User: What is the target?

Reply: It is a DUF3232 domain-containing protein from Eubacteriales, possibly just one domain of it.

User: Where is the site on this target? Here are the sequences.

Target: MINEETISSLLKIYKDDEKILNTIERCLISFEEYHSQIYKLEICMKIFSNGNVDKDNYKIKIEELDKSRTTYHNALLGNVNVLNRLAEKNTLPPFYDGKVSQDRPYRREVANGVLQYVEKIVENRS

Starting minibinder: MRRRRRRRGGRMTADDLEEMLELVLLMHKIYQAILEKADNGESTEELLQKAIEIDAEFRALRQ

Backbone model:
């Protein structure tokens, strides 16, 4: 996933380069936000299946997570490309060697399943 | 753990980014553990609480 050693090495090499440090910051933020969204959706599906959730707040939470996911995914793709080229320039392993584009269809399928299930429950209660 | 000062108008240092990286990796591990416990039918409450605490640290570091 993230190559921790590559990031630590880049931080040492570029410790005084504000532009590169800002790029690393953006990448870490976009990585956390993207993967946090995927984990939150999967956790919400598992918790919702156990019937231990405020269903109205749950639907709003899932819609917020799904709405923001595409933005974070696109930002992550751009930052991964920039940092991987920077790692290559320094003869370091790539920052991220995961398949971000392949992960996107899987995570959207999970999110869609959760949203459909919540919508059914909300409709049945009205 | 030492409370970080609030960042105001400045950039994050390399040391700040090392701490951010550690929190990102820890969050990832906690979420994976939550999913494993859920798959095994085990309680996830303790790990969910830890995830909330680490997310709060991550948010505070970004400010």
């Amino acid at each position: 996933m993230i190559n921790e050693e590559t990031i630590s090495s880049l931080l040492k090499i570029y410790k005084d380069d504000e532009k590169i440090l800002n790029t690393i910051e953006r990448c870490l933020i976009s990585f956390e936000e993207y993967h946090s969204q995927i984990y939150k959706l999967e956790i919400c599906m598992k918790i919702f299946s156990n019937g231990n959730v405020d269903k109205d707040n749950y639907k709003i939470k899932i819609e917020e997570l799904d709405k923001s996911r595409t933005t974070y995914h696109n930002a992550l793709l751009g930052n991964v490309n920039v940092l991987n080229r920077l790692a290559e320039k320094n003869t370091l392993p790539p920052f991220y060697d995961g398949k971000v584009s392949q992960d996107r269809p899987y995570r959207r399928e999970v999110a869609n399943g959760v949203l459909q299930y919540v919508e059914k429950i909300v409709e049945n209660r009205s | 753990m030492r409370r970080r000062r609030r960042r105001r108008g400045g950039r994050m240092t390399a040391d700040d980014l090392e701490e951010m990286l550690e929190l990102v990796l820890l969050m990832h591990k906690i979420y994976q553990a939550i999913l494993e416990k859920a798959d095994n039918g085990e309680s996830t409450e303790e790990l969910l609480q830890k995830a909330i605490e680490i997310d709060a640290e991550f948010r505070a570091l970004r400010q």

Reply: The site is mostly helical, running from target Glu4 and Leu11, past Leu28 and Phe31, to Tyr39 and Lys46. The binder's second helix lies along it, supported by the third. Every structure and binding effect here is a prediction from modelled interfaces, not a measurement.

User: Binder Leu21 touches target Glu4, Ile7 and Leu28, and binder Tyr31 touches target Ser36 and Tyr39. Would L21I/Y31F bind weaker than the start, or stronger?

Reply: Weaker, by prediction. No reliable pose emerges, so the effects of branching at 21 and losing a hydroxyl at 31 cannot be separated.

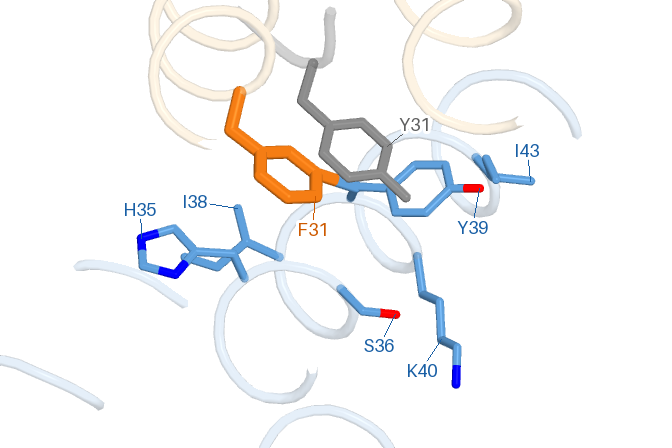
Y31F near target Ser36, Tyr39 and Ile43, with the old side chain gray, the new one orange and target residues blue. In every panel, a dashed line is a polar contact in that particular model; a bond that most other predictions lack is treated as absent in the text.

User: Is binding enhanced by L21I/I34F? Binder Ile34 rests against target Ile43.

Reply: No, it is predicted to be greatly diminished, again without a dependable pose. Both mutants share Ile21, which may fit poorly, but neither isolates it.

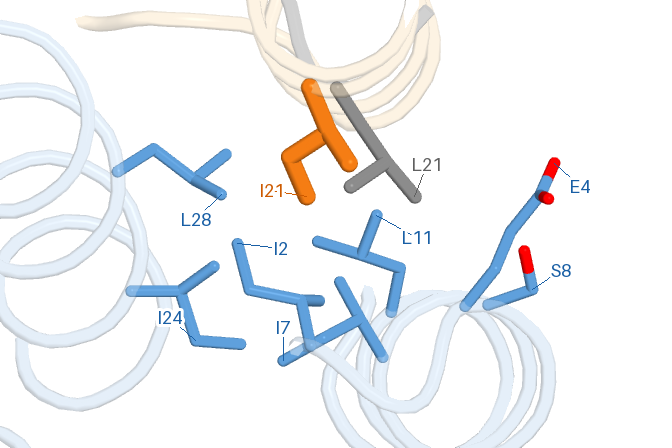
L21I, laid onto the earlier design's pose, near target Glu4, Ile7 and Leu28.

User: Is L21A/L35H/F58Y worth it? Binder Leu35 meets target Tyr39, Glu42 and Lys46, and binder Phe58 meets target Ile29 and Glu32.

Reply: Not for binding; little change is expected. In a shifted pose, Ala21 keeps target Ile7 and Leu28, His35 hydrogen-bonds to target Glu42, and Tyr58 keeps only target Glu32. The new bond may offset lost packing. The starting design stays.

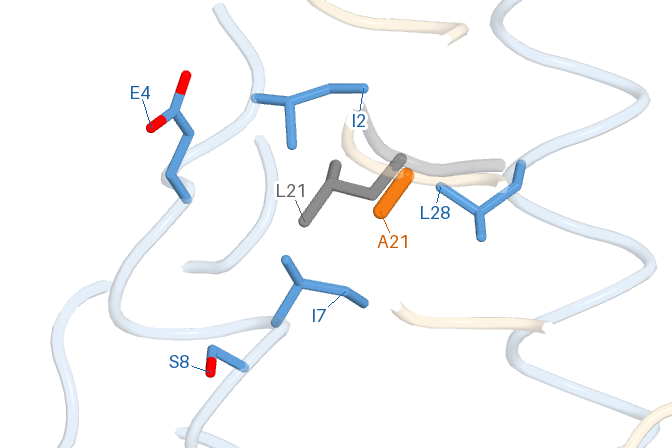
L21A beside target Ile7 and Leu28.

User: Describe the affinity change from V24I/H28F/R62Y. Binder Val24 touches target Phe31 and Glu32, His28 touches target Tyr39, and Arg62 touches target Ile29 and forms a salt bridge with Glu33.

Reply: Predicted affinity rises sharply, making this the best design so far and the base for what follows. Ile24 adds target Leu28, Phe28 nestles among target Phe31, Glu32, His35 and Tyr39, and Tyr62 keeps target Ile29 without the bridge. Binder Gln32 also gains a hydrogen bond to target Tyr39. Fuller nonpolar packing probably helps, though the three substitutions share the credit.

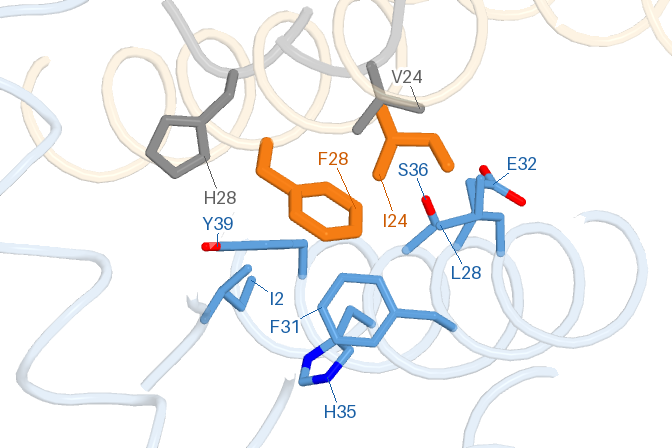
V24I and H28F against target Leu28, Phe31, His35 and Tyr39.

User: Binder Met12 touches target Glu25, while Ala33 has no lasting contact. Would M12K/A33I bind weaker or stronger?

Reply: Weaker, the prediction says. Lys12 adds a salt bridge to target Glu25, and Ile33 still makes no lasting contact. The contacts don't explain the drop.

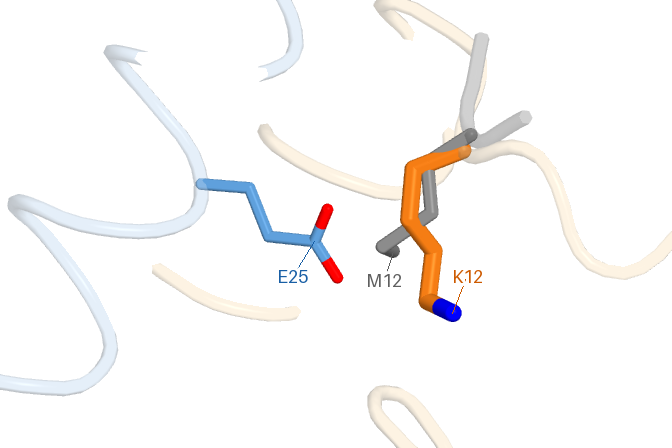
M12K next to target Glu25.

User: Does F28Y/Y31K enhance binding? Binder Phe28 sits in that aromatic cluster, and Tyr31 now spans target Ser36, Tyr39, Lys40 and Ile43.

Reply: No, a large decline is predicted. Tyr28 keeps only target His35, while Lys31 bridges to target Glu32 and retains just Tyr39. Binder Gln32 also loses its hydrogen bond. A charge pair seems a poor replacement for broad ring packing.

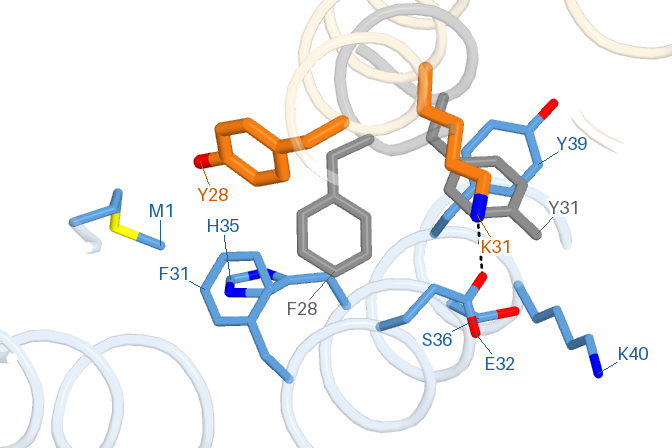
F28Y and Y31K near target Glu32, His35 and Tyr39.

User: What about I34W/E36T/L48D? Binder Ile34 contacts target Ile43, Glu36 has no regular partner, and Leu48 grazes target Tyr58.

Reply: Probably not worthwhile; binding is predicted to fall. Trp34 reaches target Ile43 and Ile47, but the pose moves, and neither Thr36 nor Asp48 engages the target. The large ring may crowd the interface, or the charge at 48 may unsettle the binder's fold.

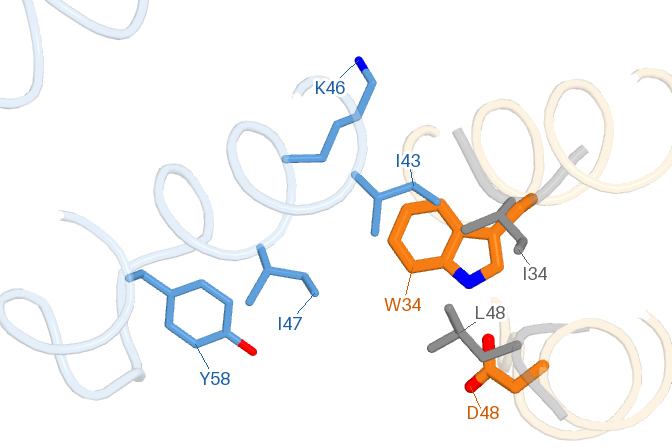
I34W and L48D with target Ile43, Ile47 and Tyr58.

User: How does affinity respond to A38Y/D39A? Binder Ala38 touches target Lys46 and makes a backbone hydrogen bond to Asn50; binder Asp39 pairs with that lysine.

Reply: Predicted affinity falls. The pose shifts, Tyr38 meets target Lys46 and Ile47, and Ala39 loses touch. The missing salt bridge or the ring's bulk could be responsible.

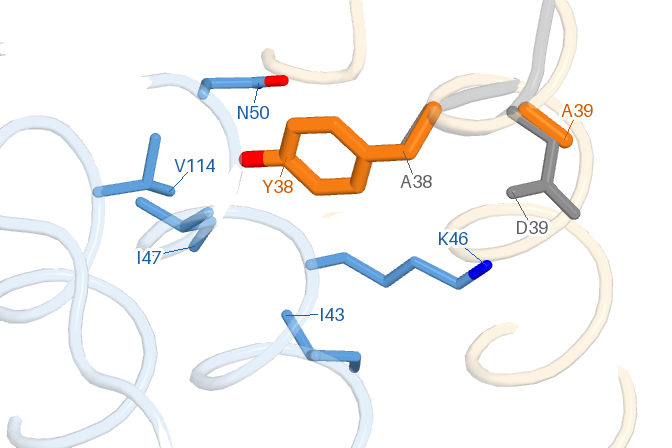
A38Y and D39A near target Lys46, Ile47 and Asn50, with the old binder laid onto the new pose.

User: Binder Met20 covers target Leu28 and Ile29, and Leu25 reaches target Ile2 and Glu4. Is M20R/L25V weaker or stronger?

Reply: Weaker, most likely. Arg20 keeps only target Ile29, and Val25 only target Glu4. Each gives up a hydrophobic partner, plausibly explaining the predicted loss.

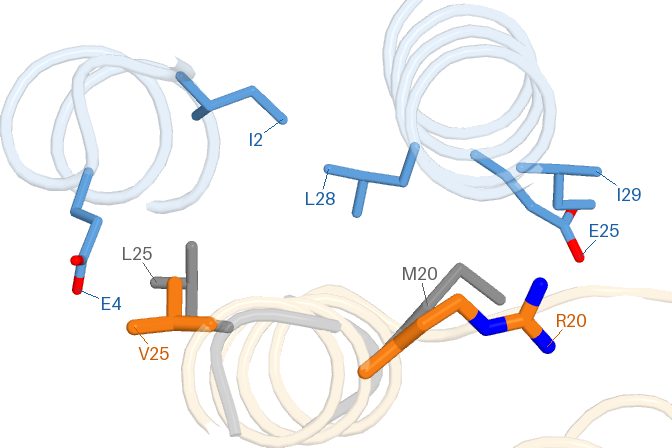
M20R and L25V near target Ile2, Glu4, Leu28 and Ile29.

User: Is binding improved by I24V/L26V/K29L? Binder Ile24 meets target Leu28, Phe31 and Glu32; the other two have no stable contacts.

Reply: No, it is predicted to be much weaker. Val24 loses target Glu32, while Val26 finds target Ile121 and Leu29 finds target Val110, Val114 and Tyr117. These lie outside the original site, so the added hydrophobic surface may encourage a less favorable arrangement.

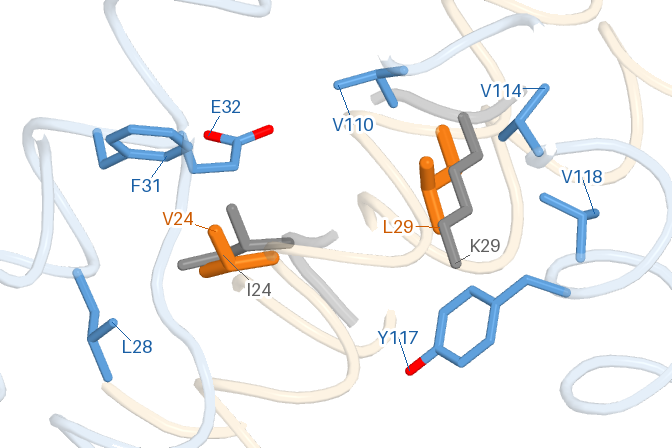
I24V and K29L with target Leu28, Phe31, Val114 and Tyr117.

User: Is K29I/L35Q worth making? Binder Lys29 is free of the target, and Leu35 lies against target Tyr39, Glu42, Ile43 and Lys46.

Reply: Probably not; a steep fall in binding is predicted, with no trustworthy pose. Glutamine may cover that surface poorly, but histidine was tolerated there, and both mutants with a hydrophobic residue at 29 fare badly.

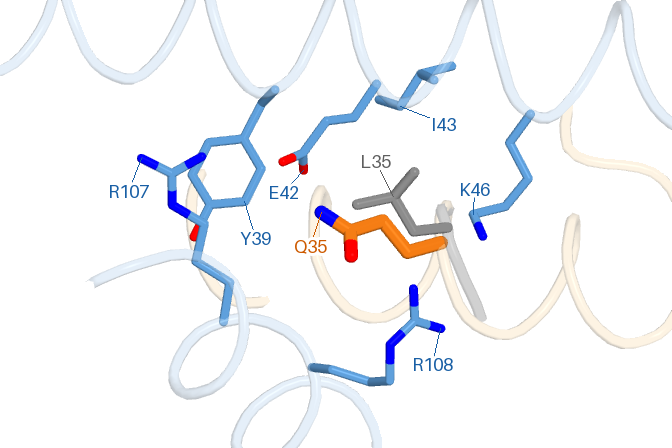
L35Q, laid onto the earlier design's pose, near target Tyr39, Glu42, Ile43 and Lys46.

User: Describe the effect of L25A/L48N. Binder Leu25 contacts target Ile2 and Glu4, and Leu48 just brushes target Tyr58.

Reply: Predicted affinity drops steeply. Ala25 keeps only target Glu4, and Asn48 skims target Tyr39. Binder Tyr31 loses target Ile43, and binder Gln32 loses target Tyr39. Such distant losses suggest these leucines help seat the helices.

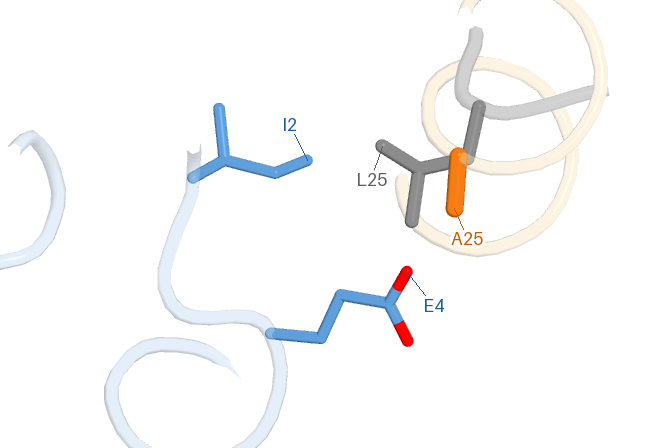
L25A beside target Ile2 and Glu4.

User: Binder Ala14 touches target Leu11 and Lys15, and Ile24 has its usual partners. Would A14S/I24T bind weaker or stronger?

Reply: Far weaker, by prediction, and no convincing pose is found. Both substitutions bring hydroxyls to largely nonpolar contacts, where shedding water is probably costly.

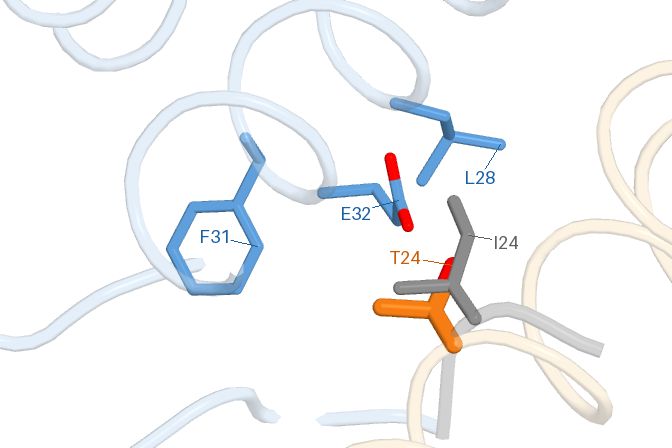
I24T near target Leu28, Phe31 and Glu32.

User: Is binding enhanced by M12V/A38L? Binder Met12 touches target Glu25, and Ala38 meets target Lys46 and Asn50.

Reply: Yes, it is predicted to be enhanced, and this becomes the best design so far, carrying both substitutions forward. Val12 touches target Leu21, Asn22 and Glu25, while Leu38 covers target Ile43, Lys46 and Ile47. Binder Arg7 gains a salt bridge to target Glu25, though binder Glu18 loses its hydrogen bond to target Ser8. Broader packing at either end may account for the gain.

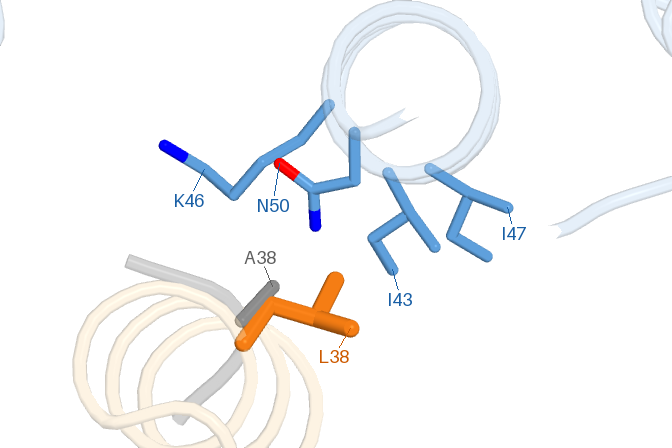
A38L among target Ile43, Lys46 and Ile47.

User: Would M20Q/I24V pay off? Binder Met20 now spans target Glu25, Leu28 and Ile29, and Ile24 also touches that leucine.

Reply: Probably not; weaker binding is expected. Gln20 trades its packing for a hydrogen bond to target Glu25, Val24 loses target Leu28, and binder Arg7's bridge disappears. Uncovering the target leucine is a likely cost.

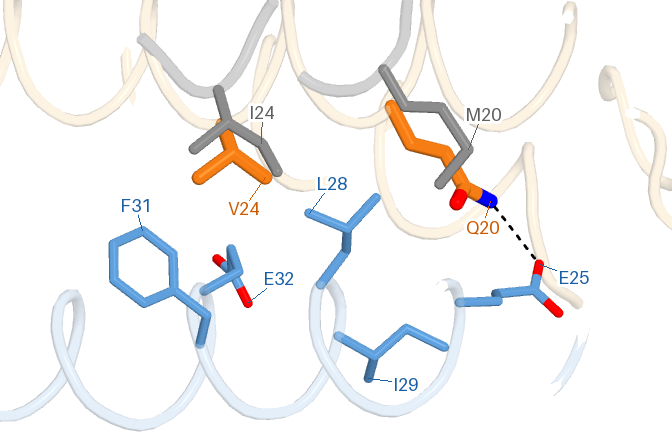
M20Q and I24V near target Glu25, Leu28 and Ile29.

User: What happens to affinity with I24Y/Y31F/F58Y? Binder Ile24 meets target Leu28, Phe31 and Glu32, Tyr31 spans target Ser36 to Ile43, and Phe58 touches target Ile29 and Glu32.

Reply: Predicted affinity falls a long way. Tyr24 reaches target Ile2 and hydrogen-bonds to His35, but leaves Leu28. Binder Phe31 loses target Ser36 and Lys40, and Tyr58 swaps target Ile29 for a hydrogen bond to Leu28's backbone. Binder Phe28 also loses target Phe31, suggesting Tyr24 crowds its neighbor.

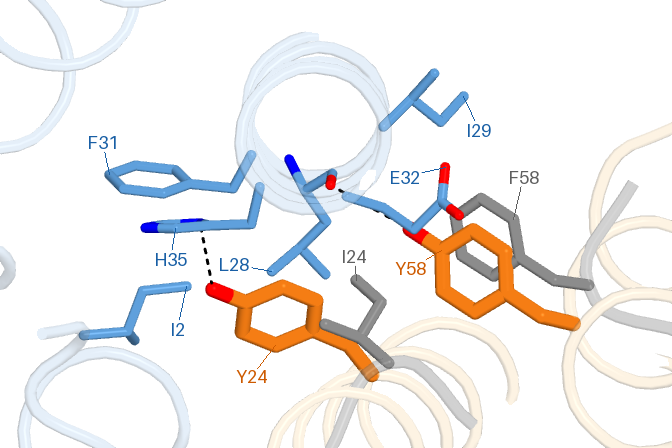
I24Y and F58Y around target Leu28, Ile29, Phe31 and His35.

User: Binder Leu17 sits among target Leu11, Leu21, Ile24, Glu25 and Leu28. Is L17A/Y31I, which also replaces that broadly packed tyrosine, weaker or stronger?

Reply: Much weaker, the prediction says, with no reliable pose. Alanine probably leaves the hydrophobic pocket underfilled, and isoleucine lacks tyrosine's flat ring.

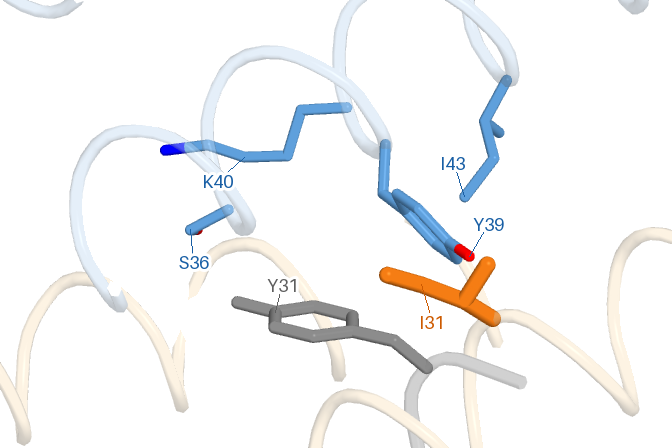
Y31I near target Ser36, Tyr39, Lys40 and Ile43.

User: Does L17M/Y31A, at the same two positions, enhance binding?

Reply: No, predicted binding is greatly diminished, and the pose is again uncertain. Removing the ring could suffice, so methionine at 17 cannot be judged alone.

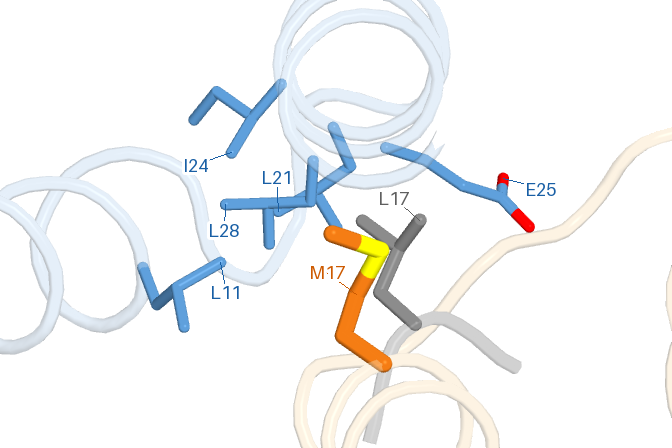
L17M among target Leu11, Leu21, Ile24 and Leu28.

User: Is E18R/D55L worthwhile? Binder Glu18 touches target Leu11, and Asp55 sits near the like-charged target Glu32.

Reply: Probably not; binding is predicted to fall. Arg18 still touches target Leu11, and Leu55 only grazes target Glu32. Removing the like charge might be expected to help, and the contacts offer no clear explanation.

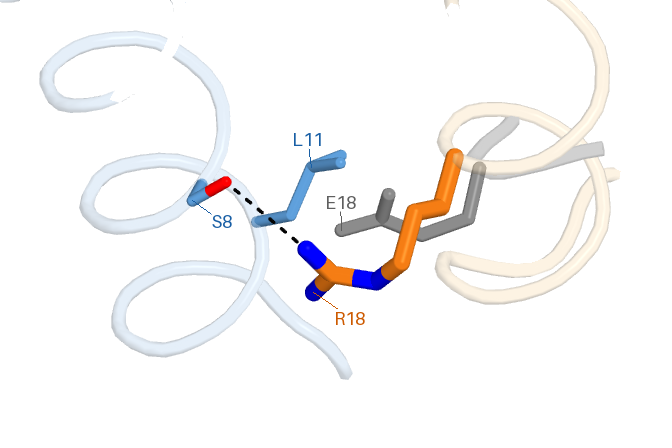
E18R beside target Ser8 and Leu11.

User: Which design is best overall?

Reply: The one carrying M12V/V24I/H28F/A38L/R62Y. It has a confidently modelled interface and is predicted to bind far better than the start.

Its sequence: MRRRRRRRGGRVTADDLEEMLELILLMFKIYQAILEKLDNGESTEELLQKAIEIDAEFRALYQ

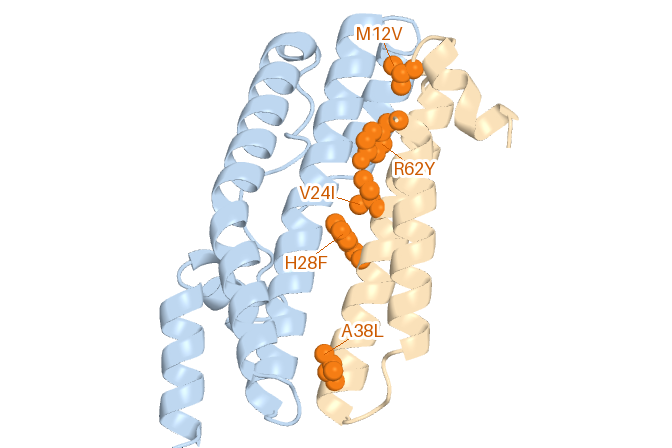
The whole final complex, with the target pale blue, the binder pale orange and side chains that differ from the start as orange spheres.

User: What does this target want from a binder?

Reply: The predictions favor a helix with a continuous, well-fitted nonpolar face, though every mutant combines substitutions, so individual preferences are inferred. Binder Leu17, Met20 and Ile24 surround target Leu28, with Val12, Leu21 and Leu25 nearby. Aromatic binder Phe28 and Tyr31 flank target Tyr39, which hydrogen-bonds to binder Gln32. Aliphatic binder Ile34, Leu35 and Leu38 cover target Ile43, and binder Asp39 pairs with target Lys46. From the third helix, Phe58 and Tyr62 cover target Ile29.

At binder positions, the predictions argue against replacing Tyr31, shortening Leu25, isoleucine at 21, polar residues at 20, 24 or 48, large rings at 24, 34 or 38, and hydrophobic residues at 29. Overall, they favor keeping close packing over trading it for a new salt bridge or hydrogen bond.